# Designing a minibinder against a DUF4183 protein

The target is a DUF4183 domain-containing protein from Bacillales, possibly one domain of a longer chain. Its site centres on two strands and their connecting loop. The 83-residue binder pairs its third strand with one of them and rests its first helix against nearby side chains.

Target: MAGVKTLINTTTATLQITLYARAGSNPVNQGPALNVTLLPNQTLTVQYGSDANPFLNGIAVFTIANNDLYSKVQFVLARGSELDNVLNNNNVLVISKVLTDYLITGVVSPFFPS

Starting binder: DVTTIEATVELLKDKPDGKGEVEVPITVTVEVDRATNTVKVKFKSDEITDASVARNLDRIFAFVKGLLPPGFRIAEPPKNYPN

Modelled complex:
């Protein structure tokens, strides 16, 4: 089974999200990317990777709003790291805005696919 | 352990008279956080519109890619973002 994640955009901005799959089990090996558009307050469930590569290895958030550009990308460096846990031990990723930053929070919810 | 890099990139903007383009300097801030393995790229300008930013994404990101410390990457801009 390929990986499944539910993305929730709690912000007022349209976000371009990139989910990076891991190739195999080792974070040094990057897999393919999935690009997702999240409208304000939109919830989407997406599949990424493949049966052989069901883990996330990174995430990017991009938006242009109010003459501002924001781009953030984070990659997993090691299995068991904080980012690895956020991306791979939660079925939901919630994107929120605090001041000028977009934050990604992992949530386990029984109301969405695992 | 955040490293902050500020640099100026020239963006293309339509002239007010509609006759050609002019380059407008904008300041881009690149933040690299080694503790969280994060690269952020931000800028803010009252002189250009969201549409002008979108048209210049390839220029902005090509420029920023040359500023990154070894071992850090930036995502390519979304291909379908308005330009």
């Amino acid at each position: 089974m390929a990986g499944v994640k539910t993305l929730i955009n709690t912000t007022t901005a349209t976000l371009q999200i990139t989910l990076y799959a891991r190739a195999g089990s080792n974070p040094v090996n990057q897999g393919p990317a999935l690009n997702v558009t999240l409208l304000p307050n939109q919830t989407l469930t997406v599949q990424y990777g493949s049966d052989a590569n069901p883990f996330l290895n990174g995430i990017a958030v991009f938006t242009i709003a109010n003459n501002d550009l924001y781009s953030k990308v984070q990659f997993v460096l090691a299995r068991g790291s904080e980012l690895d846990n956020v991306l791979n031990n939660n079925n939901v990723l919630v994107i929120s805005k605090v001041l000028t930053d977009y934050l990604i929070t992992g949530v386990v919810s029984p109301f969405f696919p695992s | 352990d955040v490293t902050t890099i500020e640099a100026t990139v020239e963006l293309l903007k339509d002239k007010p008279d509609g006759k050609g383009e002019v380059e407008v300097p904008i300041t881009v801030t690149v933040e690299v956080d080694r503790a969280t393995n994060t690269v952020k790229v931000k800028f803010k300008s009252d002189e250009i519109t969201d549409a002008s930013v979108a048209r210049n994404l390839d220029r902005i990101f090509a420029f920023v890619k040359g500023l990154l410390p070894p071992g850090f990457r930036i995502a390519e801009p979304p291909k379908n973002y308005p330009n």

All structures and binding effects here are computed rather than measured. Each round mutates the parent sequence, the best design so far. Residues belong to the binder unless labelled as the target's.

## Round 1: F43P/D50N

Q: F43 pairs its backbone with target L69. D50 touches target I64 and A65 and hydrogen-bonds to the target's N66 and N67 backbone. What does F43→P/D50→N do?

A: Predicted affinity decreases sharply, and no reliable bound arrangement emerges. Proline lacks the backbone NH used in strand pairing, a plausible cause, though D50→N may contribute.

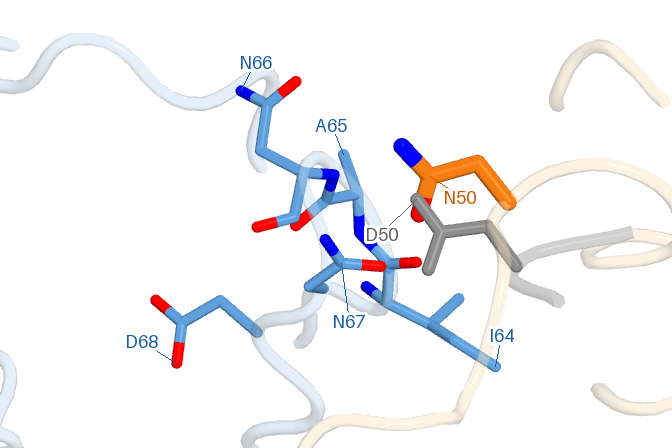
D50→N with target I64 through D68, showing the old side chain in gray, the new in orange and the target in blue. In every panel, a dashed line is a polar contact in that particular model; only those that persist from model to model count as bonds in the text.

## Round 2: F43V

Q: The F43 side chain also rests against target L69. How does F43→V fare?

A: It comes out ahead in the prediction and becomes the parent sequence. V43 keeps both the backbone bond and the packing with target L69, while contacts shift elsewhere. Valine's smaller size and preference for strands may suit this pairing.

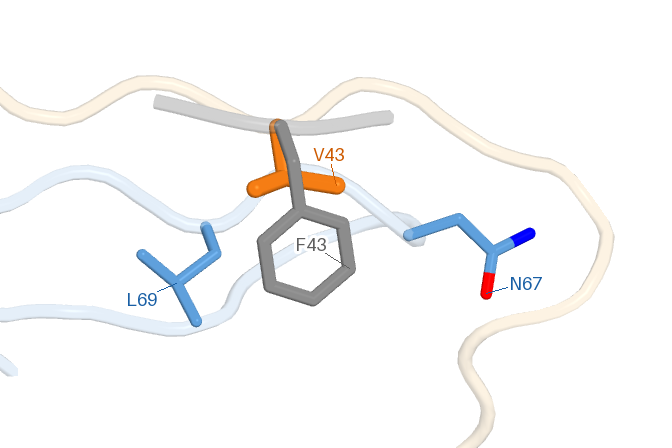
F43→V beside target N67 and L69.

## Round 3: I48L/V53I

Q: Loop residue I48 grazes target I64 and N67, and helix residue V53 contacts target I64. What follows from I48→L/V53→I?

A: Predicted affinity increases, and both mutations are carried forward. L48 only brushes target N67, while I53 reaches target I64, N67 and L69. Fuller packing by isoleucine is a possible reason, but neither mutation is tested alone.

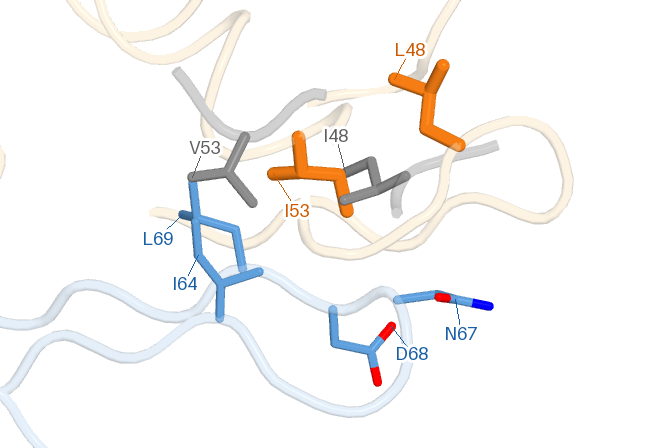
I48→L/V53→I near target I64, N67 and L69.

## Round 4: A35I/I60V

Q: Loop residue A35 has no lasting target contact, and helix residue I60 just reaches target L69. Does A35→I/I60→V matter?

A: Predicted affinity is about the same, so the parent sequence stays. Neither new residue holds a target contact, which probably explains the indifference.

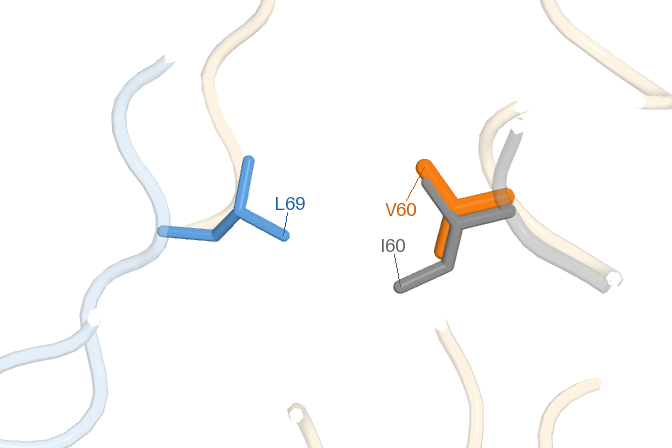
I60→V with target L69.

## Round 5: K44Y/F61L

Q: Strand residue K44 forms a salt bridge with target D68, and helix residue F61 lies against target F62 and S71. What happens with K44→Y/F61→L?

A: The variant comes out far behind in the prediction, with no dependable placement on the target. Losing the helix's aromatic packing may be responsible, as may a bulky tyrosine at position 44.

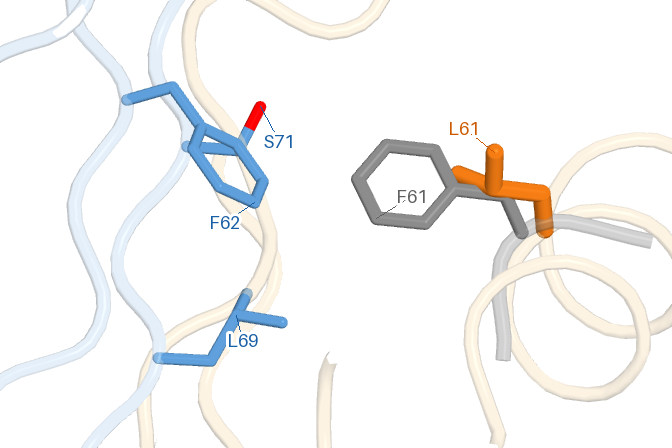
F61→L, overlaid on the parent's pose, with target F62, L69 and S71.

## Round 6: K42Q/Y81A

Q: Strand residue K42 touches target Y70 and T100 and pairs its charge with target D101. Loop residue Y81 covers target Q16, F62 and I64. Where does K42→Q/Y81→A land?

A: It comes out about level in the prediction and is not kept. Q42 retains target Y70 and T100 without the salt bridge, and A81 loses steady contact. New packing elsewhere, including L57 and I60 against target L69, may compensate.

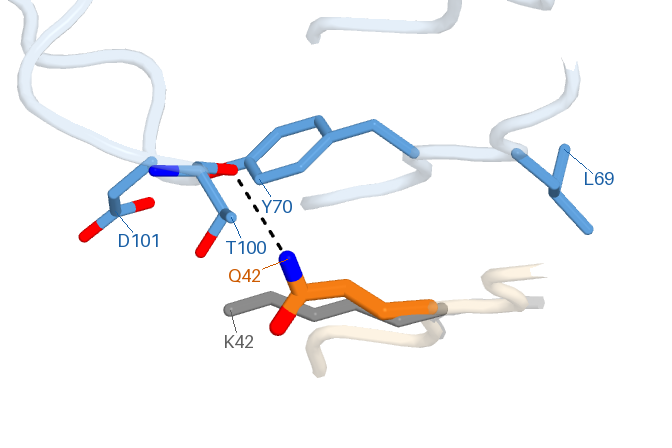
K42→Q with target Y70, T100 and D101.

## Round 7: K44N

Q: K44 both packs against target D68 and pairs with its charge. What is the effect of K44→N?

A: Predicted affinity hardly moves, and K44 stays. N44 still touches target D68 and hydrogen-bonds to it, suggesting that a neutral polar partner suffices.

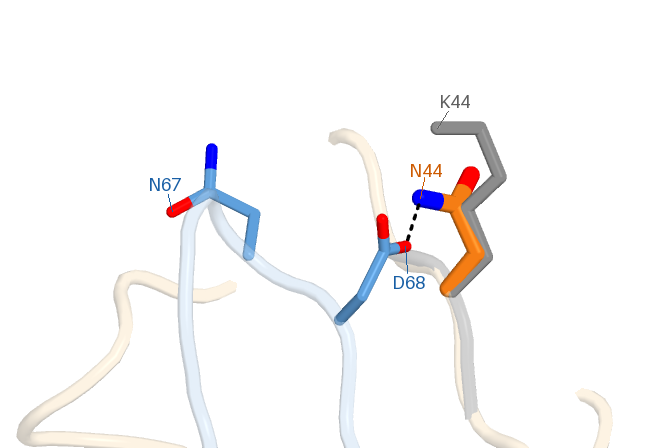
K44→N beside target N67 and D68.

## Round 8: K40L/L57F

Q: Strand residue K40 lies along target K72 and forms a salt bridge with target D101. Helix residue L57 meets target F62 and I64. How does K40→L/L57→F compare?

A: It is predicted to bind more weakly. L40 contacts target Y70 and K72, and F57 adds target L69. The lost salt bridge or crowding by the new ring may outweigh the added packing.

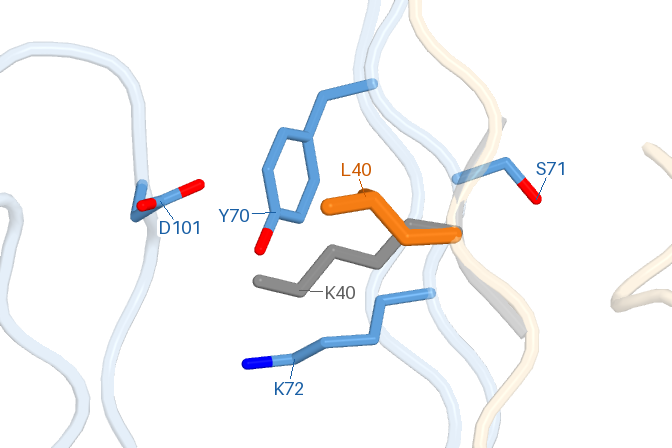
K40→L with target Y70, K72 and D101.

## Round 9: K42H/P78L

Q: K42 engages target Y70, T100 and D101, while loop residue P78 sits against target Q16 and F62. What does K42→H/P78→L bring?

A: The prediction is roughly a tie, leaving the parent sequence in place. H42 trades the salt bridge for a hydrogen bond to target D68, and L78 shifts to target N35. These exchanges may balance out.

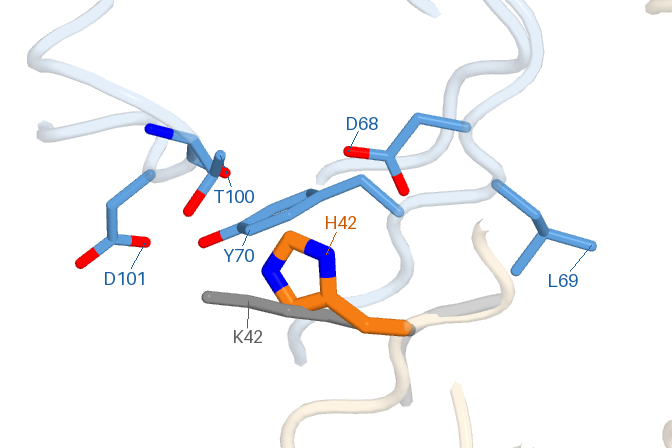
K42→H with target D68, Y70, T100 and D101.

## Round 10: K42R/S45T

Q: K42 bridges to target D101, and S45, just past the strand, pairs its backbone with target N67. What about K42→R/S45→T?

A: This variant is predicted to bind more tightly and becomes the parent sequence. R42 moves the salt bridge to target D68 while retaining target Y70 and T100, and T45 keeps the backbone bond. Arginine's reach or threonine's preference for an extended backbone could explain the gain.

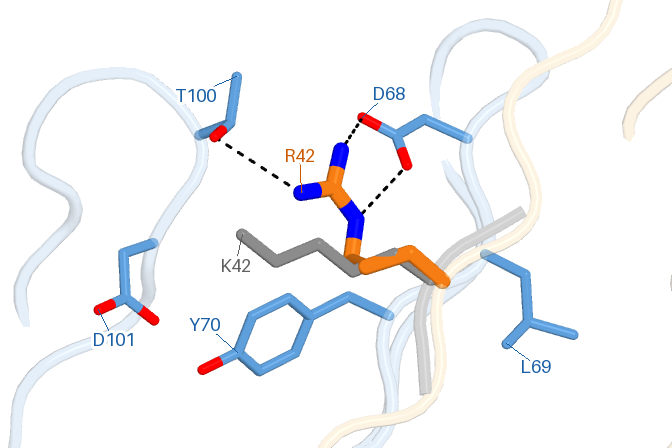
K42→R among target D68, Y70, T100 and D101.

## Round 11: V39L/V41M

Q: Strand residues V39 and V41 make backbone bonds with target V73 and S71, respectively. How does V39→L/V41→M perform?

A: Predicted affinity is essentially unchanged, so both valines stay. The backbone bonds persist, and M41 adds packing against target L69 and S71. Contacts lost by R42 and F61 may offset this.

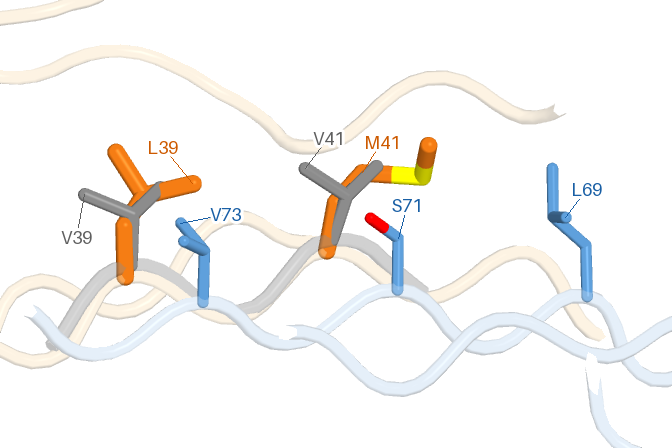
V39→L/V41→M opposite target L69, S71 and V73.

## Round 12: Y81F

Q: Besides packing with its ring, Y81 hydrogen-bonds to the backbone of target I64. What comes of Y81→F?

A: It is predicted to bind about as tightly and is not adopted. F81 loses the hydrogen bond but still covers target Q16, F62 and I64, so the hydroxyl appears dispensable.

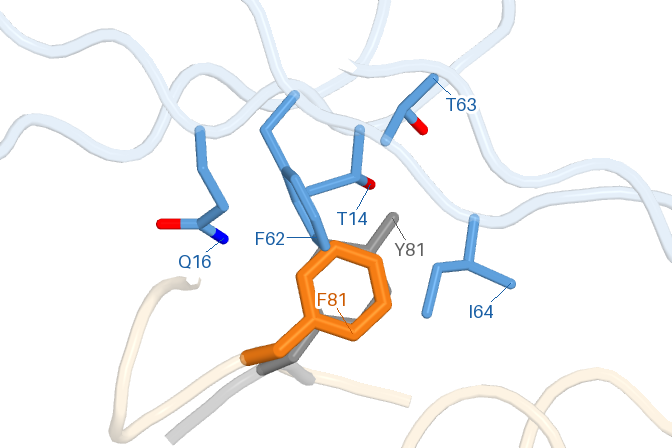
Y81→F with target Q16, F62 and I64.

## Round 13: V41A/L48Y

Q: V41 pairs with target S71, and L48 skims target N67. What results from V41→A/L48→Y?

A: Predicted affinity decreases. Both contacts survive, so they do not explain the drop. Alanine may support the strand less well, or tyrosine may fit the loop poorly.

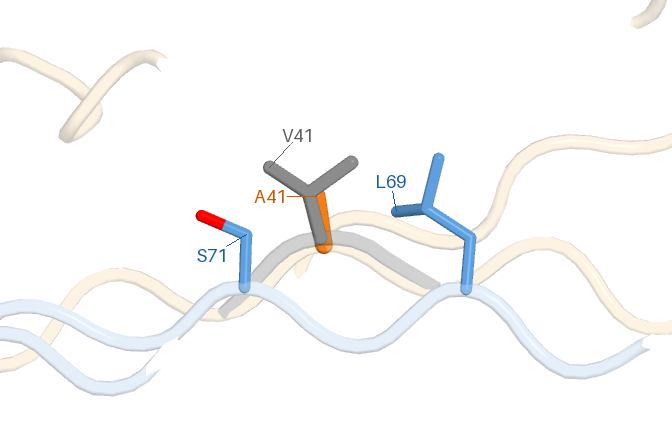
V41→A beside target L69 and S71.

## Round 14: L12P/A75S

Q: L12, in the first strand, makes no regular target contact, while loop residue A75 rests on target V73. Does L12→P/A75→S shift the prediction?

A: The variant comes out about even in the prediction, and the parent sequence stands. P12 remains off the interface, and S75 lightly brushes target Y20, A60, S71 and V73. Proline may be tolerated because this strand does not pair with the target.

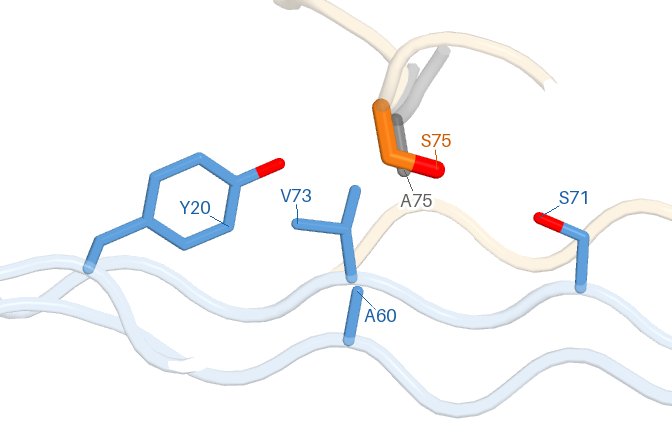
A75→S with target Y20, A60, S71 and V73.

## Round 15: V43F/Y81F

Q: V43 shares a backbone bond with target L69, and Y81 contacts target Q16, F62 and I64. How does V43→F/Y81→F turn out?

A: It comes out behind in the prediction. F43 adds packing against target L69 and F81 against target T63, but R42 loses its salt bridge. Since Y81→F alone is neutral, position 43 is the likely cause, consistent with round 2.

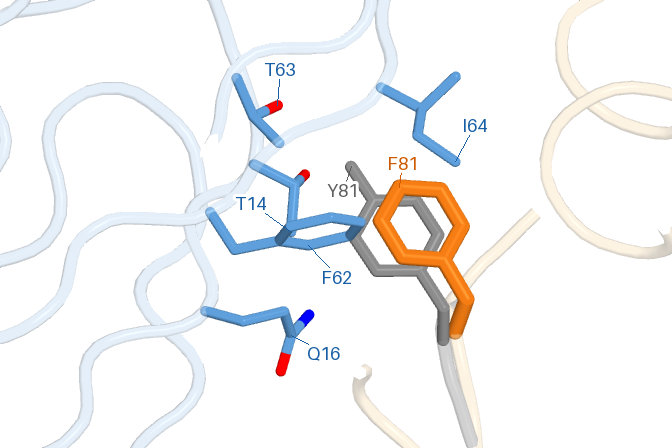
Y81→F beside target Q16, F62, T63 and I64.

## Round 16: L48H/A75M

Q: L48 makes glancing contact with target N67, and A75 sits against target V73. What does L48→H/A75→M do?

A: It is predicted to bind more weakly. H48 still grazes target N67, while M75 contacts target A60 and F62 instead of target V73. Methionine may be too large here, or histidine may unsettle its loop.

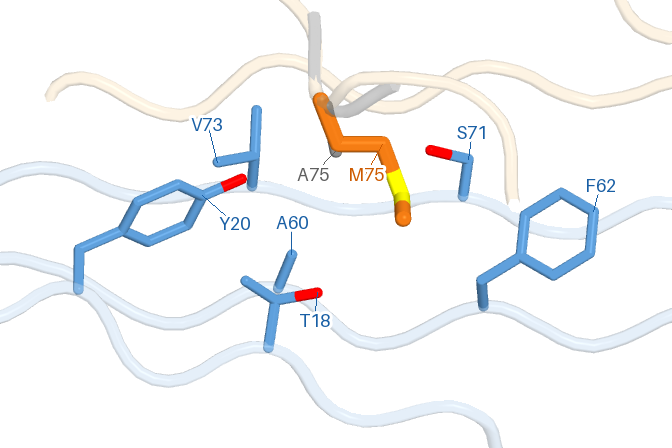
A75→M with target A60, F62 and V73.

## What this target wants from a binder

The best design is that of round 10, carrying K42→R/F43→V/S45→T/I48→L/V53→I. It comes out far ahead of the start in the prediction, with a confidently modelled interface.

Final binder: DVTTIEATVELLKDKPDGKGEVEVPITVTVEVDRATNTVKVRVKTDELTDASIARNLDRIFAFVKGLLPPGFRIAEPPKNYPN

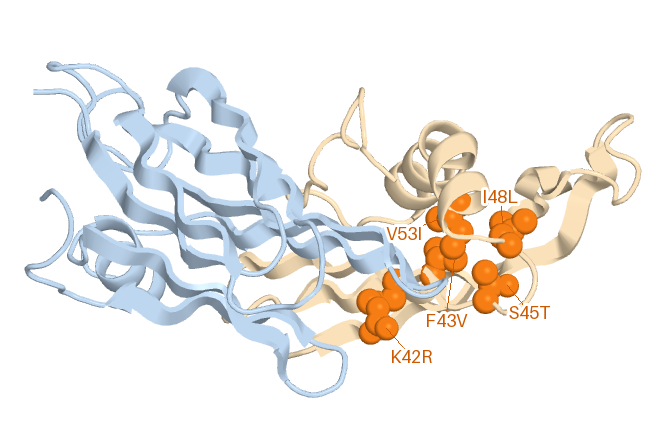
The final complex, with the target pale blue, the binder pale orange and side chains that differ from the start as orange spheres.

The predictions favor continuous backbone pairing from binder positions 39, 41, 43 and 45 to target V73, S71, L69 and N67. The best design has beta-branched residues at all four, although only the advantage of valine over phenylalanine at 43 is isolated. Between them, K40 faces target D101, and R42 and K44 face target D68. Positive side chains suit these acidic partners, with neutral polar ones tolerated at 42 and 44.

On the helix, the predictions favor hydrophobic I53, L57 and F61 over target F62, I64 and L69, with D50 hydrogen-bonding to the target's loop. P78 and Y81 add cover but appear replaceable.

The predictions argue against proline in the pairing strand, alanine at 41, rings at 44, 48 or 57, methionine at 75, and leucine in place of K40 or F61. Each of these cautions comes from a double mutation, so the individual blame remains uncertain.